Client: The target is the damage-inducible protein DinB from Chloroflexota, possibly just one domain of it: MQNNTIDKMFEYNLWANTQLIKLCKGLSDEQLEMEAKGVFGKIHPTLVHLIQAEGGYLNRMTGKRPWAEDLDWENMSMSDLLEKATLSGNRLIEMASQVDPAIQHTVDYQGQPFHYFNWTVVLQALYHGIEHRTQIKILLTHLGVEHPNLSAWDYTESLSF

The starting minibinder has 63 residues: SDEFLDKLTDEQLKALQNAAENIYHNGNIGEDQEEDYDFVQFLSADQLFELEERVEEIEEEEQ

Predicted structure:
């Protein structure tokens, strides 16, 4: 078994997503409607997007998403979302260090070429997670909800040394 | 300033912003407009804020 730094980064990513979804599962419908300056939207849609996007990154690197097609993401419960996040998070752990990082992609967006590498997608998957979890933590702060510490140090402590 | 956004037309910027708003406010992943919605996942937080600002300016100019 090979435990390199990339594997640890995605193990952290899954842990951080799981902690945050579990906390948000306890929020009332009223709390889930919170909006604020400096964030993109509401907690549930942002969590859905965060997790659904992991499948998109996996699809670009591997050609496959980790879930069935045609899921009702818009109406997904936090428990179902946790299940989906566990699947995509584990798949990222398995694949992120194994893809050839130098493979190049060119994709058109409405006639504009967009160039990237597999390593770009791996980086985006981590960065996107950090950015959107931060957005949700800002909303939790506005709600007066004590949000979890999601640092690398907190993850390390959780490993039961 | 963003080099990728600079390459898009005003109509493309508005389409991306509409997709982002539907994603983050309505939870709509856009089955029929998959390209716009799918591409939002590659935008950073800085790009999303810049996109919002640019579309606001475009719409103000079109009044």

What does the site look like?

Consultant: On one side, target Phe40, His49 and His132 meet binder helix 2, while helix 4 rests against target Phe40 and Glu131. Binder helix 3 reaches target Tyr57 and Arg60, along with a strand-and-loop patch bearing Tyr109, Gln110 and Phe114. These structures and all the binding effects are computed, not measured.

Client: The first candidate is F42M. Binder Phe42, in helix 3, leans on target Arg60.

Consultant: Predicted affinity rises, and this becomes the baseline. Met42 keeps target Arg60 and adds Phe114 and Tyr116, while the backbone of binder Asp38 gains a hydrogen bond to that arginine. A flexible chain probably fits between these residues better than a rigid ring.

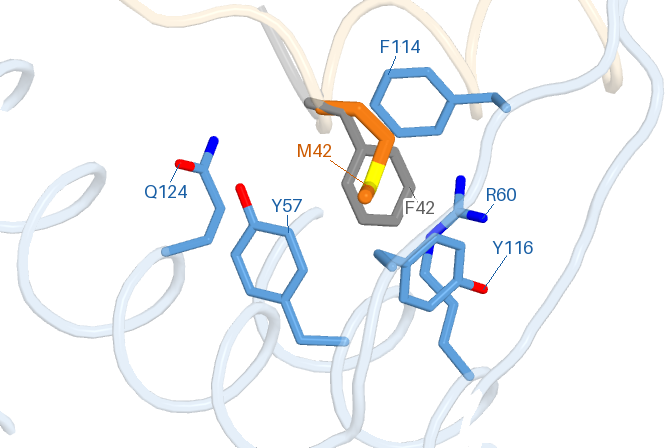
F42M, with the old side chain gray, the new one orange, and target residues including Arg60, Phe114 and Tyr116 blue. These views use one predicted model apiece and draw its polar contacts as dashes; some don't hold up in repeat predictions, and the text doesn't count them.

Client: What about D36M? Binder Asp36, in helix 3, hydrogen-bonds to target Tyr109 and Gln110.

Consultant: The calculation strongly disfavors it and cannot place the binder reliably. Methionine lacks the carboxylate that made those bonds, which may be why.

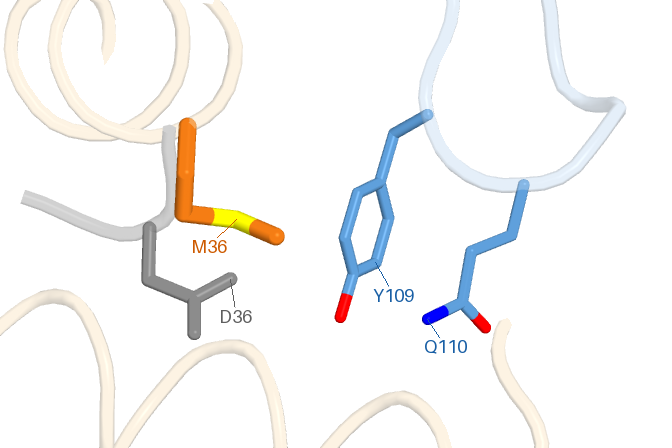
D36M beside target Tyr109 and Gln110.

Client: G27S changes a binder loop glycine that only grazes target Pro45 and Glu74.

Consultant: It ranks lower, with an uncertain binding position. Such faint contacts don't explain that, though the loop may need a backbone shape that glycine adopts more easily.

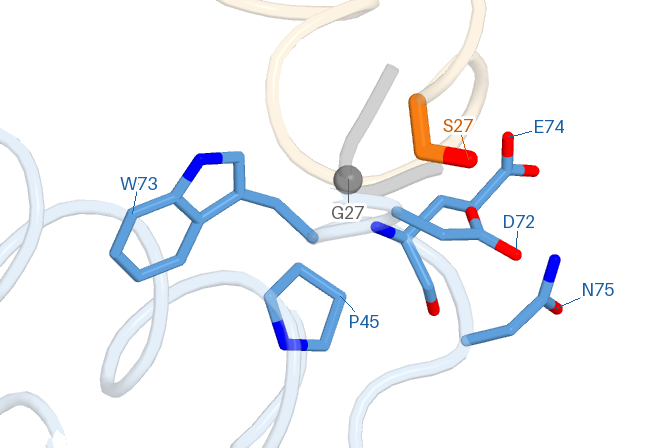
G27S overlaid on the baseline pose, near target Pro45, Trp73 and Glu74.

Client: And F39I? Binder Phe39, in helix 3, lies against target Tyr109 and Phe114.

Consultant: That candidate is far less likely to bind, by the model, and no dependable complex emerges. Isoleucine is hydrophobic too, but its short, branched shape presumably cannot replace a flat ring against two aromatics.

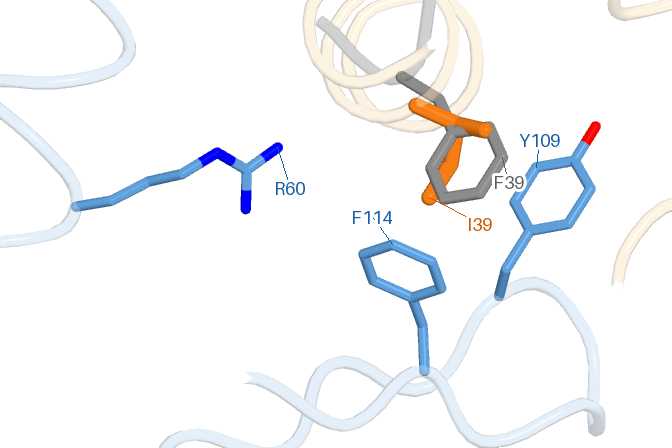
F39I with target Arg60, Tyr109 and Phe114.

Client: D36F/L43S replaces the binder's partner for target Tyr109 and Gln110, plus a loop leucine that brushes target Gln124 and His128.

Consultant: Predicted affinity falls sharply, and the docking is unresolved. Losing the aspartate's hydrogen bonds could suffice, but neither mutation is seen alone.

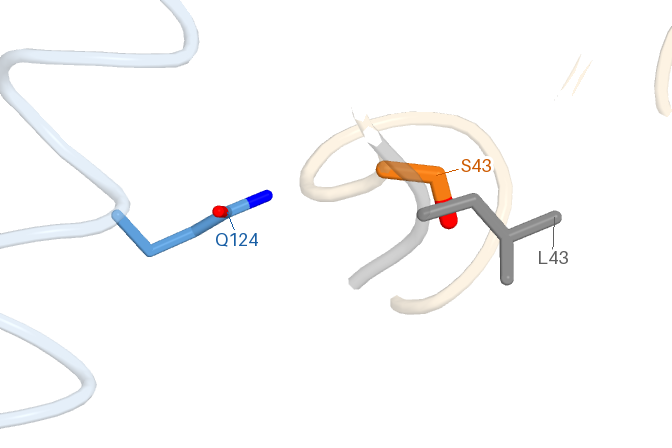
L43S from D36F/L43S, overlaid on the baseline pose near target Gln124.

Client: E31G alters a binder loop glutamate with no lasting target contact.

Consultant: It is predicted to be very harmful, leaving the binder's placement in doubt. The contacts offer no explanation; perhaps glycine loosens the loop leading into helix 3.

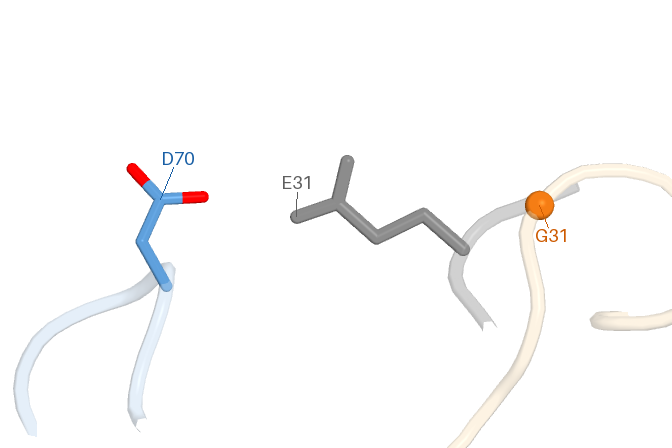
E31G with target Asp70.

Client: How does Y24R fare? Binder Tyr24, in helix 2, nestles among target Phe40, Thr46, His49 and His132. It hydrogen-bonds to both histidines and, backbone to backbone, to target Lys42.

Consultant: It ranks lower. Arg24 touches target Phe40 and Gly41 and bonds to the Phe40 backbone, but loses both histidines. Binder His25, Ala45 and Phe49 also lose contacts. Arginine apparently cannot fill the tyrosine's pocket.

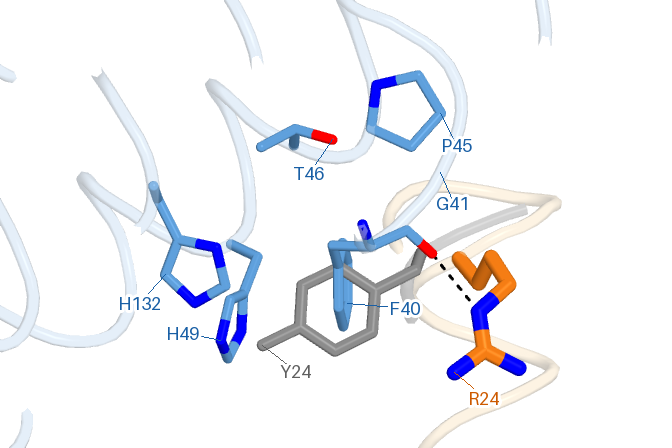
Y24R among target Phe40, Gly41, His49 and His132.

Client: Take H25Y/F39I. Binder His25, in helix 2, bonds to the backbone of target Phe40 and touches Gly41, while binder Phe39 meets target Tyr109 and Phe114.

Consultant: The pair is heavily disfavored by the calculation, with no trustworthy arrangement. F39I does similar damage alone, so the missing ring could account for it.

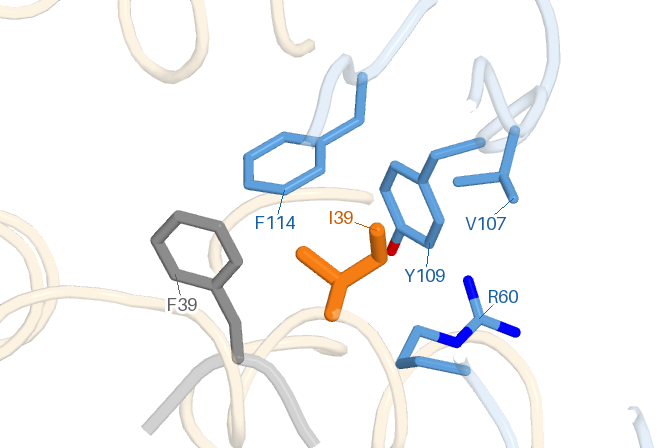
F39I from H25Y/F39I, with target Tyr109 and Phe114.

Client: E34R reverses a charge in binder helix 3, where Glu34 just reaches target Arg65.

Consultant: Binding is less likely, by the model, and the geometry is unclear. Repulsion between the two arginines is a plausible cause, although the original contact is slight.

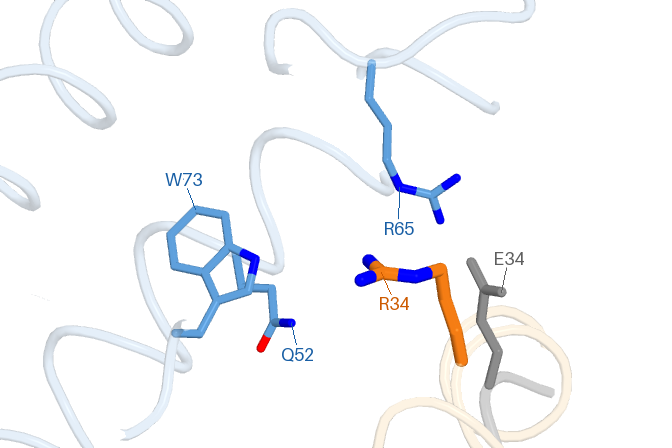
E34R near target Gln52, Arg65 and Trp73.

Client: F39Y adds a hydroxyl to the binder ring facing target Tyr109 and Phe114.

Consultant: Predicted affinity falls steeply, and the binder finds no convincing position. The hydroxyl may be crowded or buried without a partner. Together with F39I, this suggests a close fit around phenylalanine.

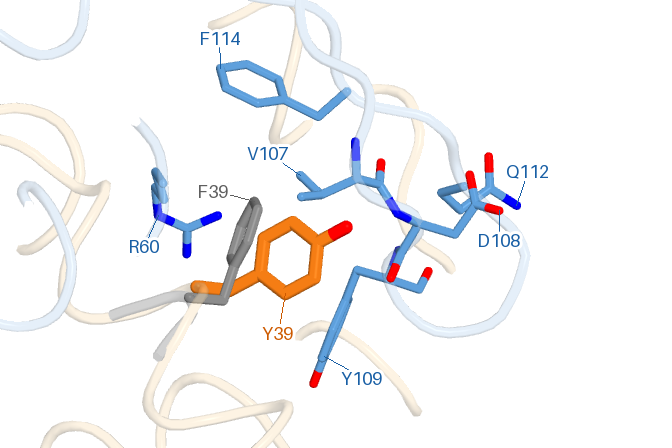
F39Y with target Val107, Tyr109 and Phe114.

Client: What about H25Y alone, replacing the binder histidine that contacts target Phe40 and Gly41?

Consultant: It is predicted to be harmful. Tyr25 holds no consistent contact with the target, so it seems to give up the histidine's interactions without supplying any of its own.

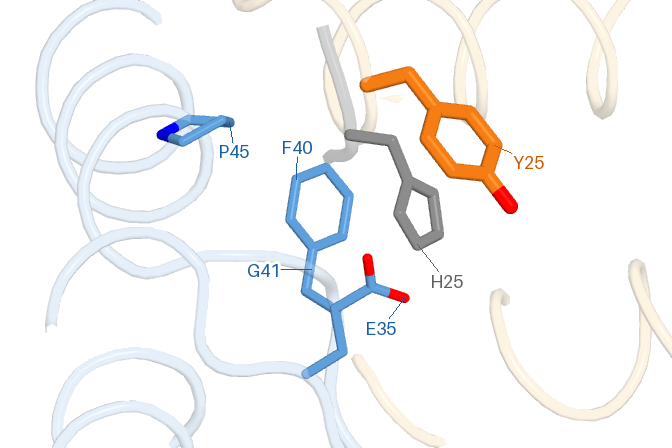
H25Y near target Glu35, Phe40 and Gly41.

Client: Now Q41E/A45V. Binder Gln41, in helix 3, touches target Ala53 and bonds through its backbone to Tyr57 and Gln124. Binder Ala45, in helix 4, touches target Phe40 and Glu131, with a backbone bond to the latter.

Consultant: This ranks far higher and becomes the baseline. The backbone bonds persist. Glu41 lies along target Gly56 and Tyr57 and forms a salt bridge with Arg60, while Val45 meets target Glu131 and Gln135. Binder Ala20 and Glu52 now reach target Phe40. The salt bridge is an appealing explanation, but the two mutations' shares cannot be separated.

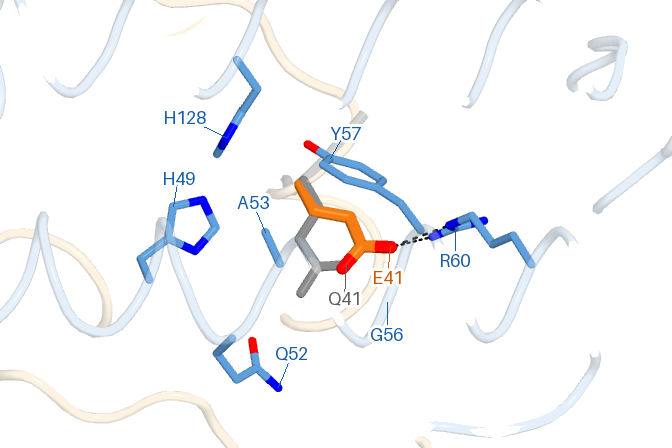
Q41E from Q41E/A45V, with target Gly56, Tyr57 and Arg60.

Client: H25F puts phenylalanine where binder His25 bonds to the target's Phe40 backbone and touches Gly41.

Consultant: The calculation favors it, and it joins the baseline. Phe25 gives up the hydrogen bond but rests against target Glu35, Phe40 and Gly41. Packing seems to repay that loss, and the contrast with tyrosine suggests that a hydroxyl on this ring is poorly accommodated.

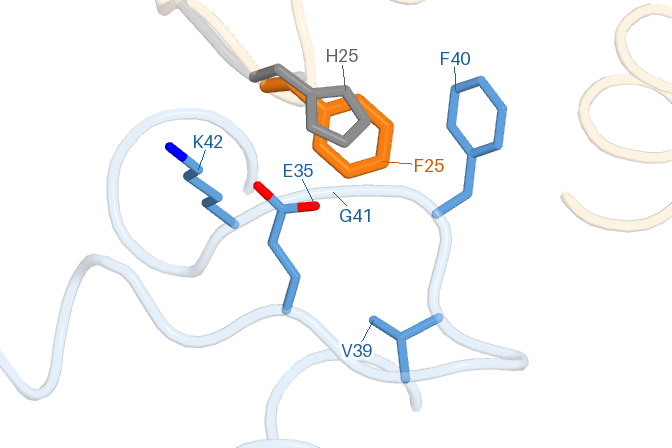
H25F beside target Glu35, Phe40 and Gly41.

Client: Y24N puts a small amide in place of the binder ring that contacts target Phe40, Thr46, His49 and His132.

Consultant: It is much less likely to bind, by the model, and yields no reliable structure of the complex. Asparagine can hydrogen-bond, but is probably too short to fill the pocket and reach both histidines.

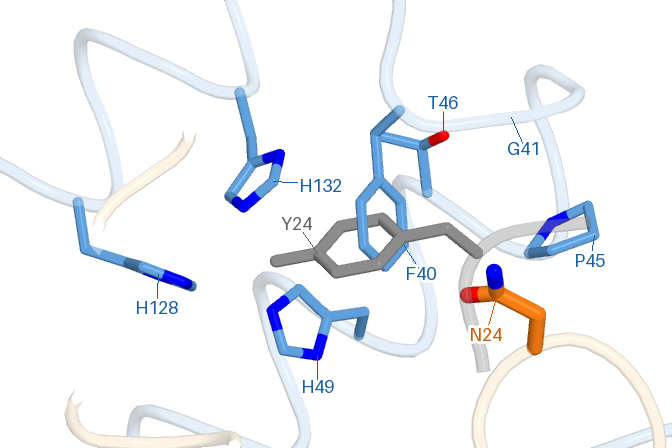
Y24N among target Phe40, Thr46, His49 and His132.

Client: And E52A? Binder Glu52, in helix 4, sits against target Phe40.

Consultant: It is predicted to be harmless but brings no clear gain, so the baseline keeps Glu52. Ala52 only skims that ring, implying that the glutamate's contact contributes little.

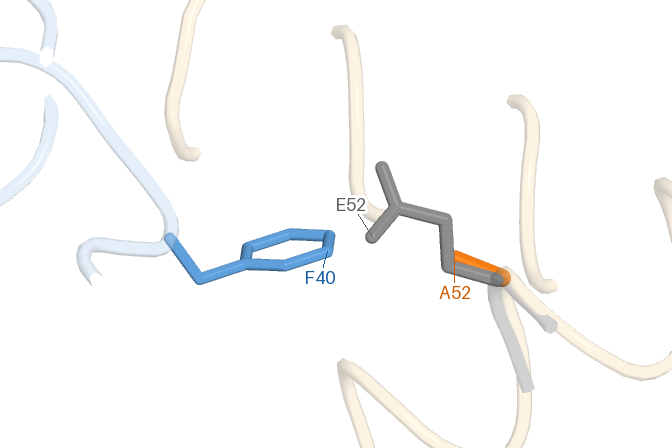
E52A beside target Phe40.

Client: E41R changes the binder glutamate that lies along target Gly56 and Tyr57 and pairs with Arg60.

Consultant: Predicted affinity falls a long way. Arg41 touches target His49 instead, losing the salt bridge and the backbone bonds to target Tyr57 and Gln124. A new bridge from binder Asp32 to target Arg65 does not compensate. Repulsion from target Arg60 likely displaces this stretch.

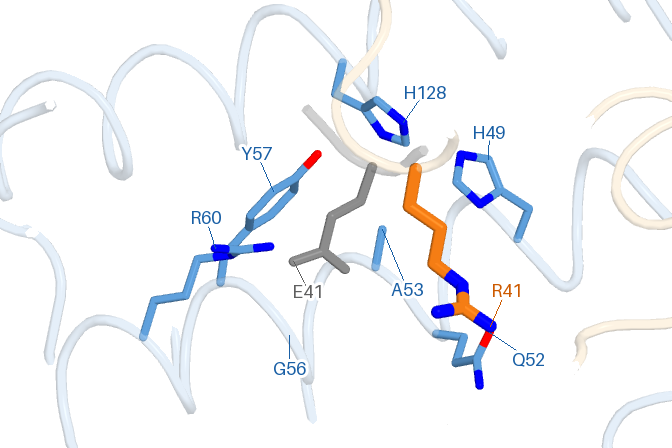
E41R with target His49, Tyr57 and Arg60.

Client: What does D36I do? Binder Asp36 still bonds to target Tyr109 and Gln110.

Consultant: It ranks far lower. Ile36 touches target Tyr109 but makes neither hydrogen bond, and neighboring binder Glu35 loses its contact with that tyrosine and its bond to the target's Gln110 backbone. As with the other replacements here, hydrophobic bulk seems a poor substitute for polar bonds.

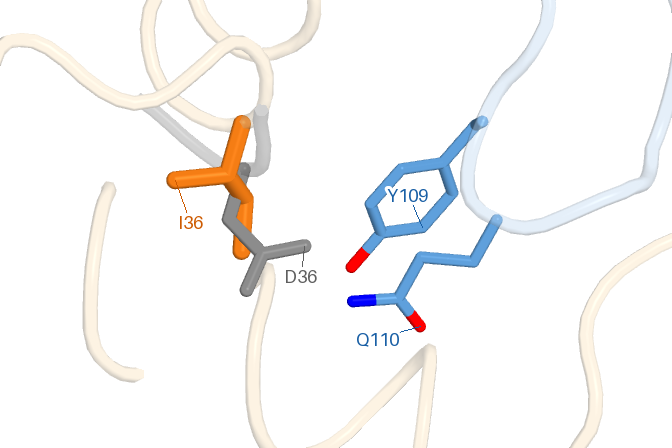
D36I beside target Tyr109 and Gln110.

Client: A20F enlarges the alanine in binder helix 2 that abuts target Phe40.

Consultant: The mutation is predicted to be very harmful, and the binding mode becomes uncertain. There is probably room for a methyl group here but not a ring.

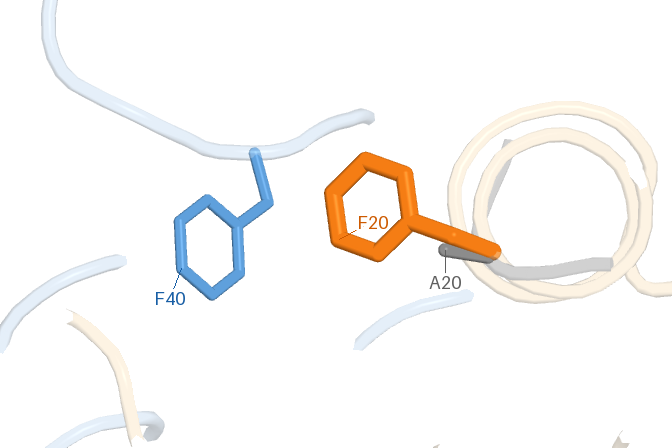
A20F beside target Phe40.

Client: Y24A/S44A trims the binder tyrosine bonded to target His49 and His132, and a loop serine in light contact with target Glu131.

Consultant: The calculation strongly disfavors it. Ala24 retains target Phe40 and the backbone bond to Lys42 but loses Thr46 and both histidines, while Ala44 makes only glancing contacts. The other Tyr24 mutations point toward the emptied pocket, though S44A may contribute.

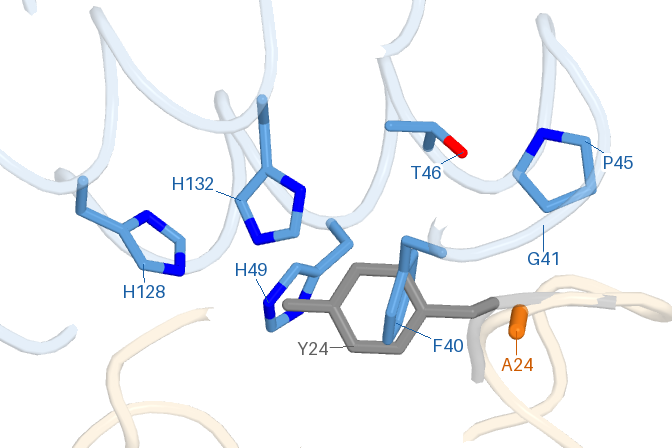
Y24A from Y24A/S44A, among target Phe40, His49 and His132.

Client: Which design comes out best overall?

Consultant: The one carrying H25F/Q41E/F42M/A45V, which ranks far higher than the start and has a confidently predicted interface: SDEFLDKLTDEQLKALQNAAENIYFNGNIGEDQEEDYDFVEMLSVDQLFELEERVEEIEEEEQ

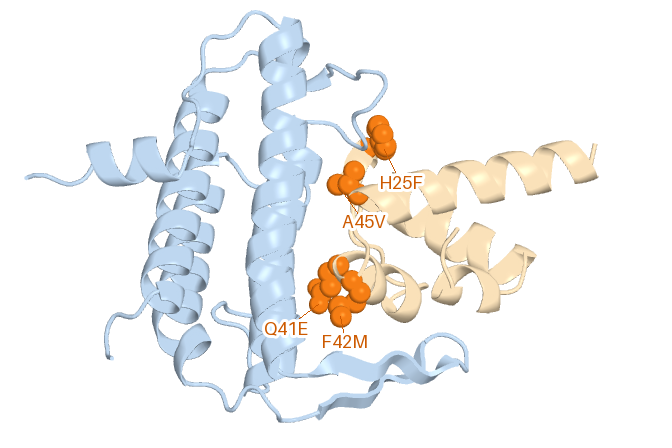
The final complex, with the target pale blue, the binder pale orange and the mutated side chains as orange spheres.

Client: So what does this target want from a binder?

Consultant: The predictions favor binder Tyr24 reaching target His49 and His132, binder Asp36 bonding to target Tyr109 and Gln110, and binder Phe39 against target Tyr109 and Phe114. Around target Arg60, they prefer an acidic residue at binder position 41 and a flexible methionine at 42. Phenylalanine suits binder position 25, beside target Phe40, while binder Val45 is supported only in combination with Glu41.

They disfavor hydrophobic replacements at binder position 36, arginine at 34 or 41, tyrosine at 25 or 39, a bulky ring at 20, and loss of the ring at 24 or 39. They also favor keeping the binder's loop residues Gly27 and Glu31, even though these have little or no contact with the target.